A binder at this site had to cover a strand-and-loop surface of mixed chemistry, where prolines and a phenylalanine lay among hydroxyls, acids and arginines. Burying nonpolar groups is generally favorable, but polar groups stripped of water need new partners. The target was a carboxypeptidase regulatory-like domain-containing protein from Planctomycetaceae, and the binder was a 68-residue minibinder with three helices. All structures and changes in binding described here were predicted, not measured.

Target sequence: MNSCVWGVLLSVCSMLFMGCGGDGINRVDVEGKVTLDGAPLNEGASVTFIPIGSGPAAGAVIEGDQYSILGDRAPGPGEYRVEIRSPRPTGKQVLGTDGVTMEPSFEEAVPEKYNTNSELKANLSSGEKNTIDFILTK

Starting binder, the first running best: DELEEIERIIIIILIILEKYKKYPRKVQIAKFYIEQVLKRKNIEEKKVYLEDAIEILKSIIKEDKKNQ

This is the structural model for those sequences.
Amino acid sequence: MNSCVWGVLLSVCSMLFMGCGGDGINRVDVEGKVTLDGAPLNEGASVTFIPIGSGPAAGAVIEGDQYSILGDRAPGPGEYRVEIRSPRPTGKQVLGTDGVTMEPSFEEAVPEKYNTNSELKANLSSGEKNTIDFILTK
Amino acid sequence: DELEEIERIIIIILIILEKYKKYPRKVQIAKFYIEQVLKRKNIEEKKVYLEDAIEILKSIIKEDKKNQ
């Protein structure tokens, strides 16, 4: 792998996360646990906090059954609708866009009531440790 | 505008992912999140899912460096 790819990726990330120059958004760290039927989600699962009202969305990829959104990526205090996504391998292969290569197929593993049509809510508070767990069931 | 920037970043990510076909599971997980970006209309939601795709890509690059 060459360092040009890494440099381009780092530049792209910097552009995405350079907000309006740190205009004093009060940010709060959030962390927690996410399980589905008592088990960790699939590799590459994510949690997304979408503000009710105004403000930026925030999120993270879940590691094992834990997630954290810290520092300059952290959300502000307030009410959030939370989306959980968990890509699940189907066990099948599909033909890739090059027409030759077979690629693994993935599907959404959590019910729509936790992803697209999420009913999950969270309230994040200033001046406190925000530990928000999502114990999901099918 | 922000939408055009997001679209350019998607193209760049897809080009980079073509170089990492030996990691097919993670490449497809990254593409799963790119599909989420494309489905959303809200720019802030697009940005979060785009960052998820980027985090998966970073994971691929990190794993590939370990195997060098």
């Amino acid at each position: 792998m060459n360092s040009c790819v890494w440099g381009v990726l780092l530049s792209v990330c910097s552009m995405l996360f350079m907000g309006c120059g740190g205009d004093g958004i009060n940010r709060v760290d959030v962390e927690g646990k996410v399980t589905l039927d008592g088990a960790p989600l699939n590799e590459g699962a994510s949690v997304t906090f979408i503000p009710i009202g105004s403000g930026p969305a925030a999120g993270a990829v879940i590691e094992g059954d834990q997630y954290s959104i810290l520092g300059d990526r952290a959300p502000g205090p307030g009410e959030y609708r939370v989306e959980i996504r968990s890509p699940r391998p189907t066990g099948k292969q599909v033909l890739g866009t090059d027409g030759v290569t077979m690629e693994p197929s993935f599907e959404e593993a959590v019910p729509e009531k936790y992803n697209t049509n999420s009913e999950l809510k969270a309230n994040l508070s200033s001046g406190e440790k925000n530990t928000i767990d999502f114990i999901l069931t099918k | 505008d922000e939408l055009e920037e997001i679209e350019r970043i998607i193209i760049i990510i897809l080009i980079i992912l073509e170089k990492y076909k030996k990691y097919p599971r993670k490449v497809q997980i990254a593409k799963f999140y790119i599909e989420q970006v494309l489905k959303r209309k809200n720019i802030e939601e697009k940005k979060v899912y785009l960052e998820d795709a980027i985090e998966i890509l970073k994971s691929i690059i990190k794993e590939d460096k370990k195997n060098q």

## Mutant 1: Ile29Arg, Glu44Thr, Ile61Met

Binder Ile29, on helix 2, rested against target Pro87 and Phe106. On helix 3, Glu44 met target Pro56, and Ile61 grazed target Val5 and Leu9. Together the substitutions were predicted to be damaging and were dropped.

Arg29 kept the old contacts and added a salt bridge to target Glu43, Thr44 hydrogen-bonded to the backbone of target Ala57, and Met61 lay against the target's N-terminal segment. Binder Arg25, however, left target Phe106. The new polar bonds may not have repaid the cost of shedding water, though no single substitution could be blamed.

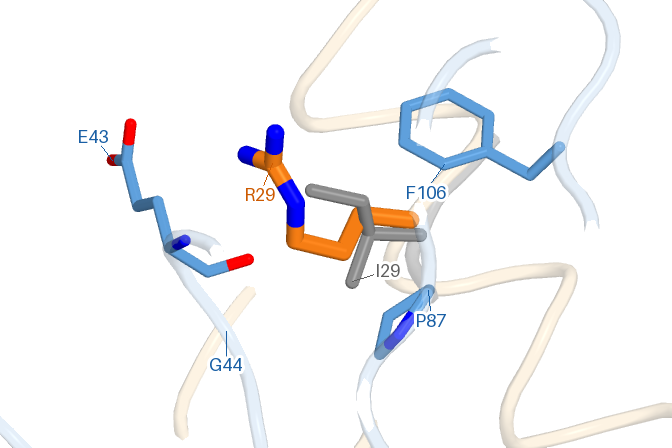
Ile29Arg, with the old side chain in gray, the new one in orange, and target Glu43, Gly44, Pro87 and Phe106 in blue. In every panel, a dashed line is a polar contact in that particular model; only those that persist from model to model count as bonds in the text.

## Mutant 2: Lys31His, Tyr49Thr

Binder Lys31, on helix 2, formed a salt bridge with target Glu103. Tyr49, on helix 3, lay on target Thr48 and Arg85 and hydrogen-bonded to Glu83 and Arg85. This pair was predicted to be severely damaging, and the starting design stayed.

The mutant could not be placed reliably on the target. Threonine has a hydroxyl but lacks tyrosine's ring and reach, and histidine is usually uncharged, so either substitution could have removed an anchor.

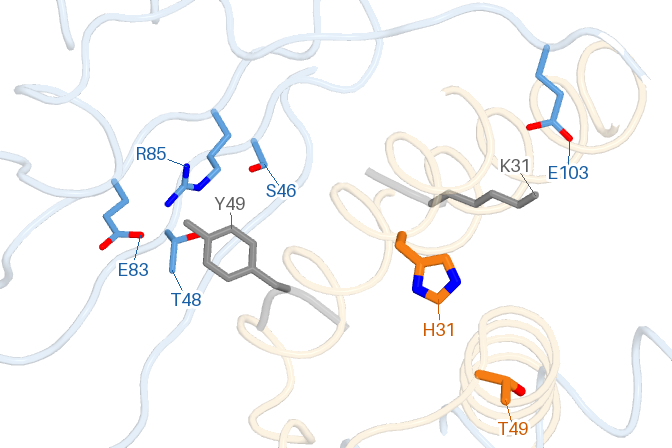
Tyr49Thr and Lys31His, superimposed on the earlier design's pose, with target Thr48, Glu83, Arg85 and Glu103.

## Mutant 3: Ile43Val

Binder Ile43, on helix 3, had no lasting contact with the target. Trimming it to valine was predicted to be tolerated, with no gain, and was not kept. Val43 likewise found no partner. Binder Ile9 lost target Val12 and binder Leu50 lost target Leu16, suggesting that those contacts mattered little.

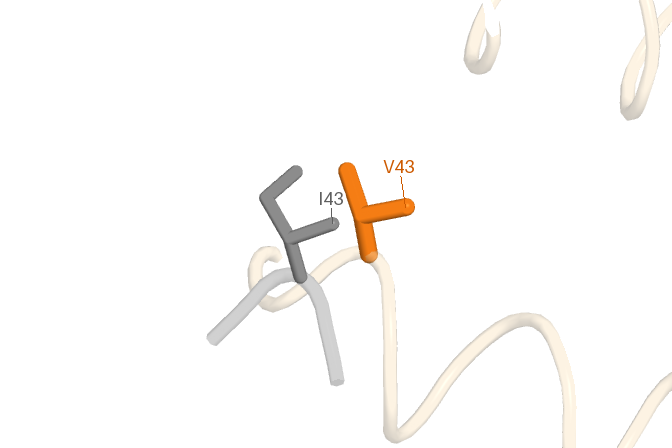
Ile43Val, with no target residue near enough to be drawn.

## Mutant 4: Glu51Ala, Lys58Arg

On binder helix 3, Glu51 touched target Arg73 and Lys58 touched target Leu9. Replacing both was predicted to be damaging, leaving the running best unchanged.

Ala51 only brushed target Leu16, Arg58 sat close to target Arg73, and binder Glu44 lost target Pro56. Removing an acid while bringing two positive charges together probably made the electrostatics less favorable.

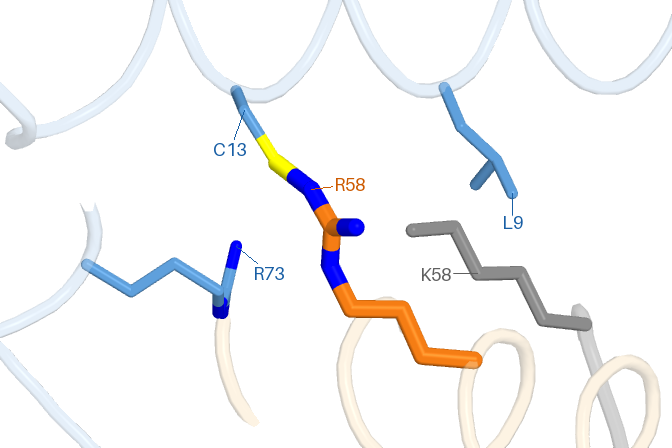
Lys58Arg with target Leu9, Cys13 and Arg73.

## Mutant 5: Ile12Pro

Binder Ile12, on helix 1, made glancing contact with target Val8 and Val12. Proline here was predicted to be tolerated but was not adopted. It held no steady contact, and binder Ile9 lost target Leu16. Since proline usually disturbs a helix, the result hinted that this stretch contributed little to the modelled interface.

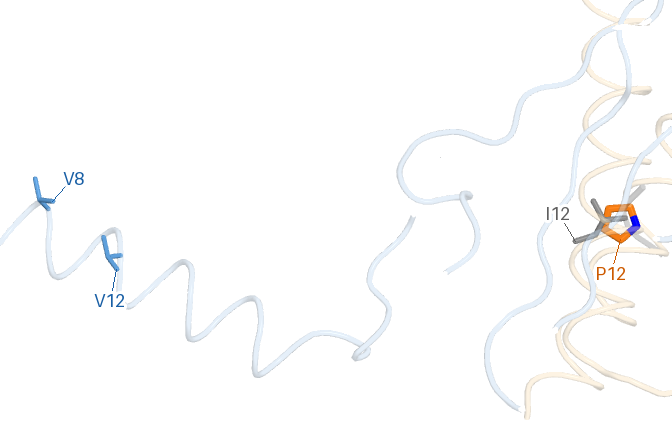
Ile12Pro with target Val8 and Val12.

## Mutant 6: Gln28Gly

Binder Gln28, on helix 2, hydrogen-bonded to target Glu103 and pressed against Glu103, Pro104 and Phe106. Removing its side chain was predicted to be advantageous, and this mutant became the running best.

Gly28 scarcely reached target Pro104 and Phe106, but binder Phe32 gained target Phe106 and Glu107, and binder Lys31 gained a hydrogen bond to target Thr97. The glutamine may have kept its neighbors from settling onto the target, a cost apparently greater than glycine's poor helix propensity.

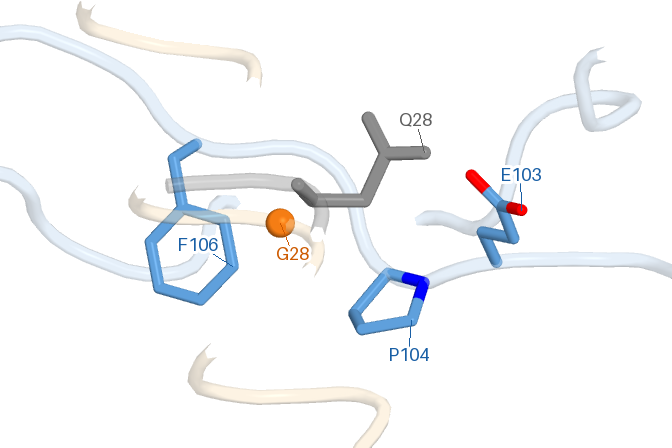
Gln28Gly with target Glu103, Pro104 and Phe106.

## Mutant 7: Pro24Asn

Binder Pro24, early in helix 2, leaned on target Pro104. Asparagine was predicted to be tolerated, without benefit, so proline stayed. Asn24 touched the same target residue, implying that this contact did not require a ring.

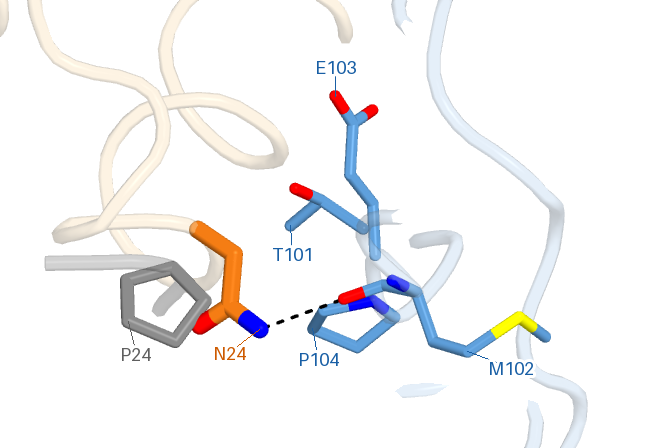
Pro24Asn with target Thr101, Met102, Glu103 and Pro104.

## Mutant 8: Lys19Asn, Glu51Ala

In the running best, binder Lys19 on helix 1 touched target Val5, and binder Glu51 formed a salt bridge with target Arg73. The two substitutions were predicted to be tolerated and were not carried forward.

Neither new residue kept a steady contact, so the salt bridge appeared dispensable. That cast suspicion on Lys58Arg in mutant 4, although the backgrounds differed.

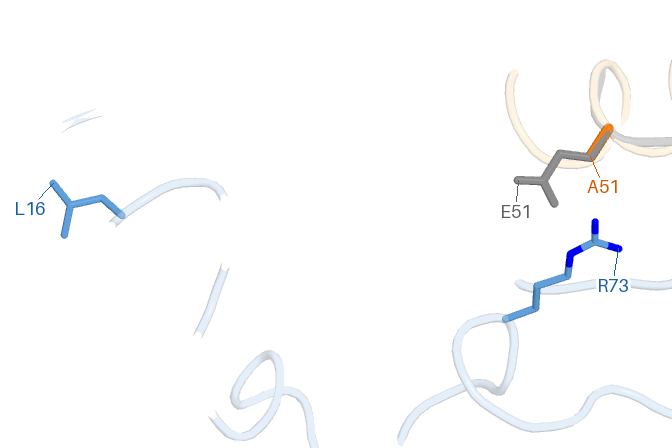
Glu51Ala with target Leu16 and Arg73.

## Mutant 9: Glu45Met, Tyr49Ser, Lys58Ile

Along binder helix 3, Glu45 rested on target Ile50, Tyr49 engaged target Thr48, Glu83 and Arg85, and Lys58 skimmed target Leu9 and Cys13. The combination, predicted to be severely damaging, was discarded.

No dependable bound arrangement emerged. Both mutants that shortened binder Tyr49 had now ended this way, which implicated the tyrosine, though neither changed it alone.

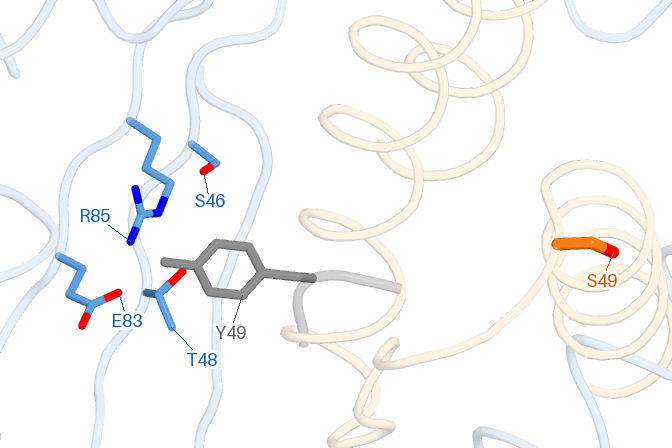
Tyr49Ser, superimposed on the earlier design's pose, with target Ser46, Thr48, Glu83 and Arg85.

## Mutant 10: Arg25Trp, Tyr33Phe, Val48His

On binder helix 2, Arg25 paired with target Glu43 and touched Pro89 and Phe106, while Tyr33 hydrogen-bonded to the backbone of target Gly44 and Ser46 and to the Ser46 side chain. Binder Val48, on helix 3, sat on target Thr48, Ala57 and Ala58. This mutant was predicted to be strongly damaging and was set aside.

Trp25 lost the salt bridge, and Phe33 kept its packing but none of its hydrogen bonds. His48 hydrogen-bonded to target Thr48 but left both alanines, and binder Tyr49 lost that threonine. The missing hydroxyl and the bulkier histidine were both plausible causes.

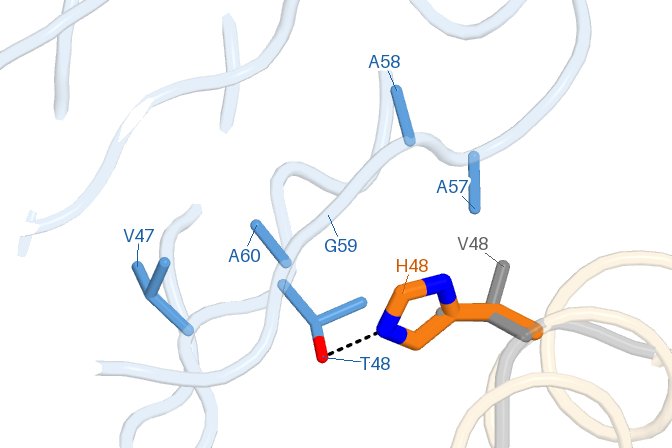
Val48His with target Thr48, Ala57, Ala58 and Gly59.

## Mutant 11: Phe32Asp, Tyr33His

Binder Phe32, on helix 2, covered target Arg85, Pro87, Phe106 and Glu107, and its neighbor Tyr33 bonded to target Gly44 and Ser46. Exchanging both rings was predicted to be damaging, so they were retained.

Asp32 made a salt bridge with target Arg85, and His33 kept only the hydrogen bond to the target's Gly44 backbone. Binder Ile29 lost target Pro87, and binder Gln36 its bond to target Arg85. An ion pair apparently could not replace the lost packing and hydrogen bonds.

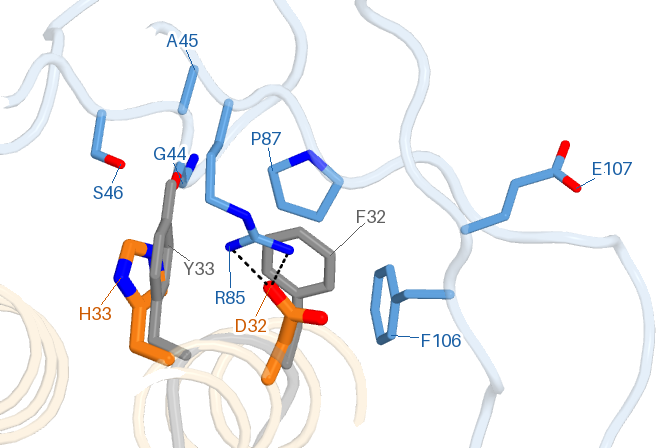
Phe32Asp and Tyr33His with target Gly44, Ser46, Arg85, Pro87 and Phe106.

## Mutant 12: Ile29Asn, Glu44Asp

Binder Ile29 lay against target Glu43, Pro87 and Phe106, and binder Glu44 against target Pro56. These substitutions were predicted to be tolerated, and the running best stood.

Asn29 kept target Pro87 and hydrogen-bonded to the backbone of target Glu43, while Asp44 only grazed target Ala57. The new bond, with fresh packing by binder Lys26 and Tyr33, may have offset the contacts given up.

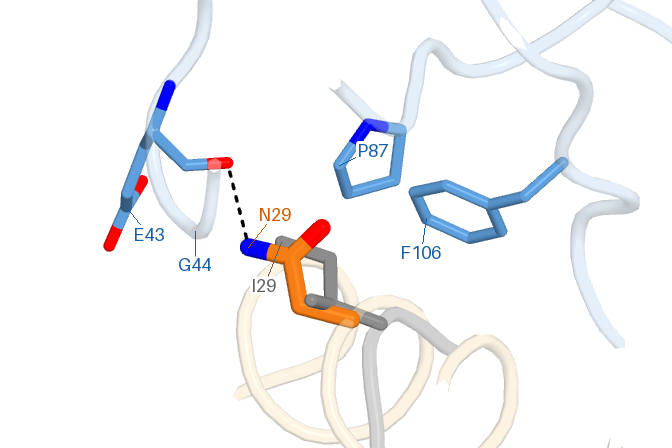
Ile29Asn with target Glu43, Gly44, Pro87 and Phe106.

## Mutant 13: Glu18His, Gly28Met

Binder Glu18, on helix 1, sat near the like charges of target Asp98 and Glu103, and binder Gly28 lightly met target Pro104 and Phe106. The double substitution was predicted to be damaging and was not kept.

His18 had no stable partner. Met28 contacted target Glu103, Pro104 and Phe106, much as glutamine had, while binder Lys31 lost target Thr97 and binder Phe32 lost target Glu107. This partial reversal of mutant 6 supported the idea that bulk at position 28 obstructed its neighbors.

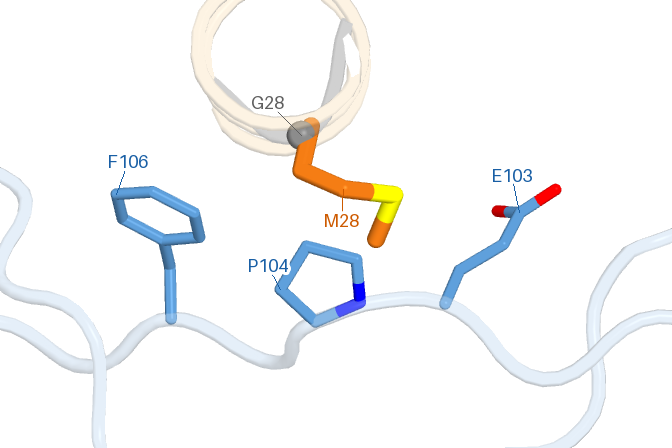
Gly28Met with target Glu103, Pro104 and Phe106.

## Mutant 14: Ile16Tyr, Gly28Arg, Val48Ile

Binder Ile16, on helix 1, brushed target Val5 and Val8, Gly28 brushed target Pro104 and Phe106, and Val48 sat on target Thr48, Ala57 and Ala58. Changing all three was predicted to be severely damaging, and none was retained.

Tyr16 met target Val5, Arg28 met target Phe106, and Ile48 kept valine's partners. Yet binder Phe32, Glu44 and Tyr49 lost target Glu107, Pro56 and Thr48, respectively. Larger side chains may have propped up helices 2 and 3, though their separate effects were unresolved.

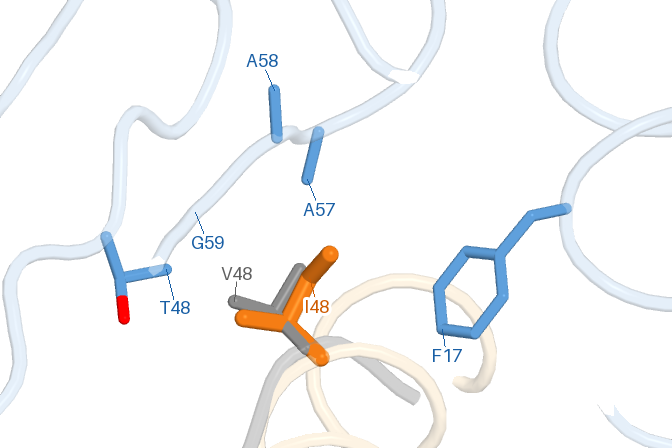
Val48Ile with target Thr48, Ala57, Ala58 and Gly59.

## Mutant 15: Ile9Arg, Glu44Tyr

Binder Ile9, on helix 1, touched target Val12 and Met15, and binder Glu44 touched target Pro56. The pair was predicted to be advantageous, and both substitutions joined Gln28Gly in the running best.

Arg9 made no lasting contact, whereas Tyr44 spread over target Gly55 and Pro56. A flat ring suits a glycine-proline loop, making the tyrosine the likelier contributor, but it was not tested alone.

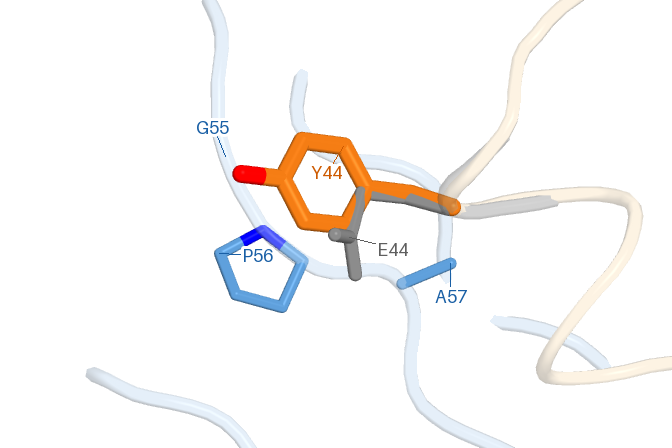
Glu44Tyr with target Gly55, Pro56 and Ala57.

## Mutant 16: Arg25His

Binder Arg25 formed a salt bridge with target Glu43 and leaned on target Phe106. Histidine was predicted to be tolerated, and the running best did not change. His25 gave up the bridge and lay against target Pro89 and Phe106, seemingly an even trade.

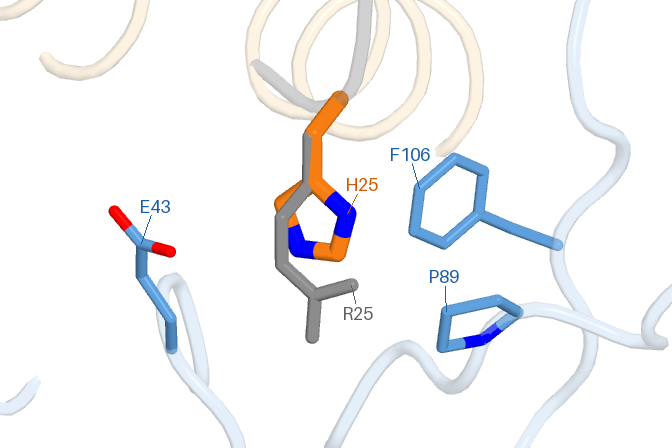
Arg25His with target Glu43, Pro89 and Phe106.

## Mutant 17: Arg25His, Gln36Leu, Asp52Asn

Binder Arg25 still met target Glu43 and Phe106. Gln36, on helix 2, touched and hydrogen-bonded to target Arg85, and Asp52, on helix 3, bonded to target Ser46 and touched Val61. Together the substitutions were predicted to be advantageous, and all three entered the running best.

His25 again lay on target Pro89 and Phe106, Leu36 rested on target Arg85 without a hydrogen bond, and Asn52 kept aspartate's contacts. Binder Tyr33 replaced Phe32 against target Arg85. Because Arg25His alone had been neutral, the gain probably involved the other two, which may have kept similar contacts at a lower cost in shedding water.

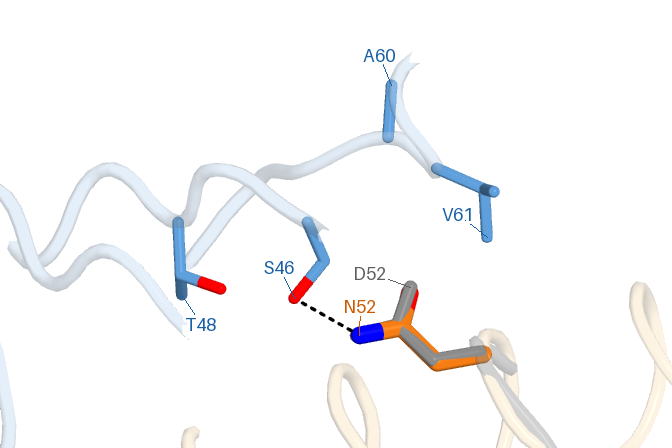
Asp52Asn with target Ser46, Thr48, Ala60 and Val61.

## Mutant 18: Phe32Asn

Binder Phe32 now covered target Pro87, Phe106, Glu107 and Glu108. Asparagine in its place was predicted to be damaging and was rejected. Asn32 hardly reached target Pro87 and Phe106, while binder Pro24 lost target Pro104 and binder Tyr33 lost target Arg85. This lone substitution suggested that the ring both covered the patch and helped seat helix 2.

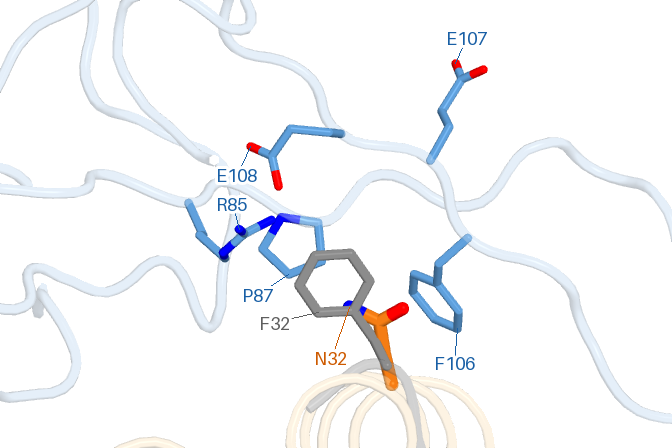
Phe32Asn with target Arg85, Pro87, Phe106, Glu107 and Glu108.

## The resulting design

The best design overall was mutant 17, carrying Ile9Arg, Arg25His, Gln28Gly, Gln36Leu, Glu44Tyr and Asp52Asn. It was predicted to bind far better than the start, with a confidently modelled interface.

Final sequence: DELEEIERRIIIILIILEKYKKYPHKVGIAKFYIELVLKRKNIYEKKVYLENAIEILKSIIKEDKKNQ

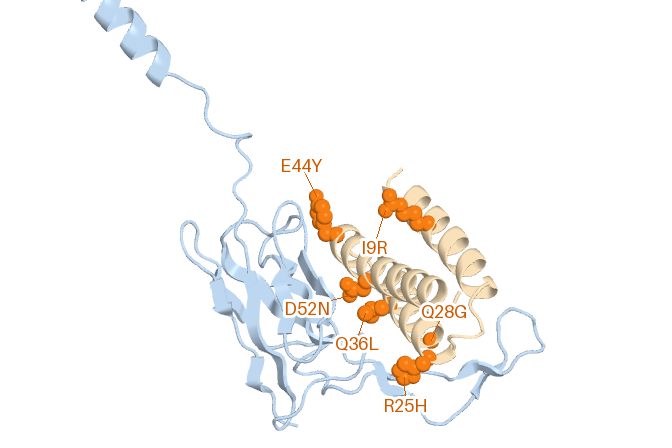
The whole final complex, with the target in pale blue, the binder in pale orange, and side chains that differ from the start as orange spheres.

## What the target asked of a binder

The predictions favored an interface carried by binder helices 2 and 3, with aromatic residues at its center. The clearest case was Phe32, over target Pro87 and Phe106. Combined substitutions also pointed to Tyr33, bonding to target Gly44 and Ser46, and Tyr49, reaching target Glu83 and Arg85, each offering a ring for packing and a hydroxyl for polar partners.

Around these, the favored binder had glycine at 28, facing target Pro104 and Phe106, and a compact valine at 48, against target Thr48, Ala57 and Ala58. Less certainly, it benefited from tyrosine at 44 over target Gly55 and Pro56, leucine at 36 beside target Arg85, and a neutral amide at 52 for target Ser46. Binder positions 24, 25 and 29 allowed some variation.

The predictions argued against shrinking the central aromatics, adding bulk at 28 or 48, or placing positive charge near target Arg73. New salt bridges did not rescue mutants that lost packing elsewhere, and a side chain's own contacts could matter less than the room it left for its neighbors.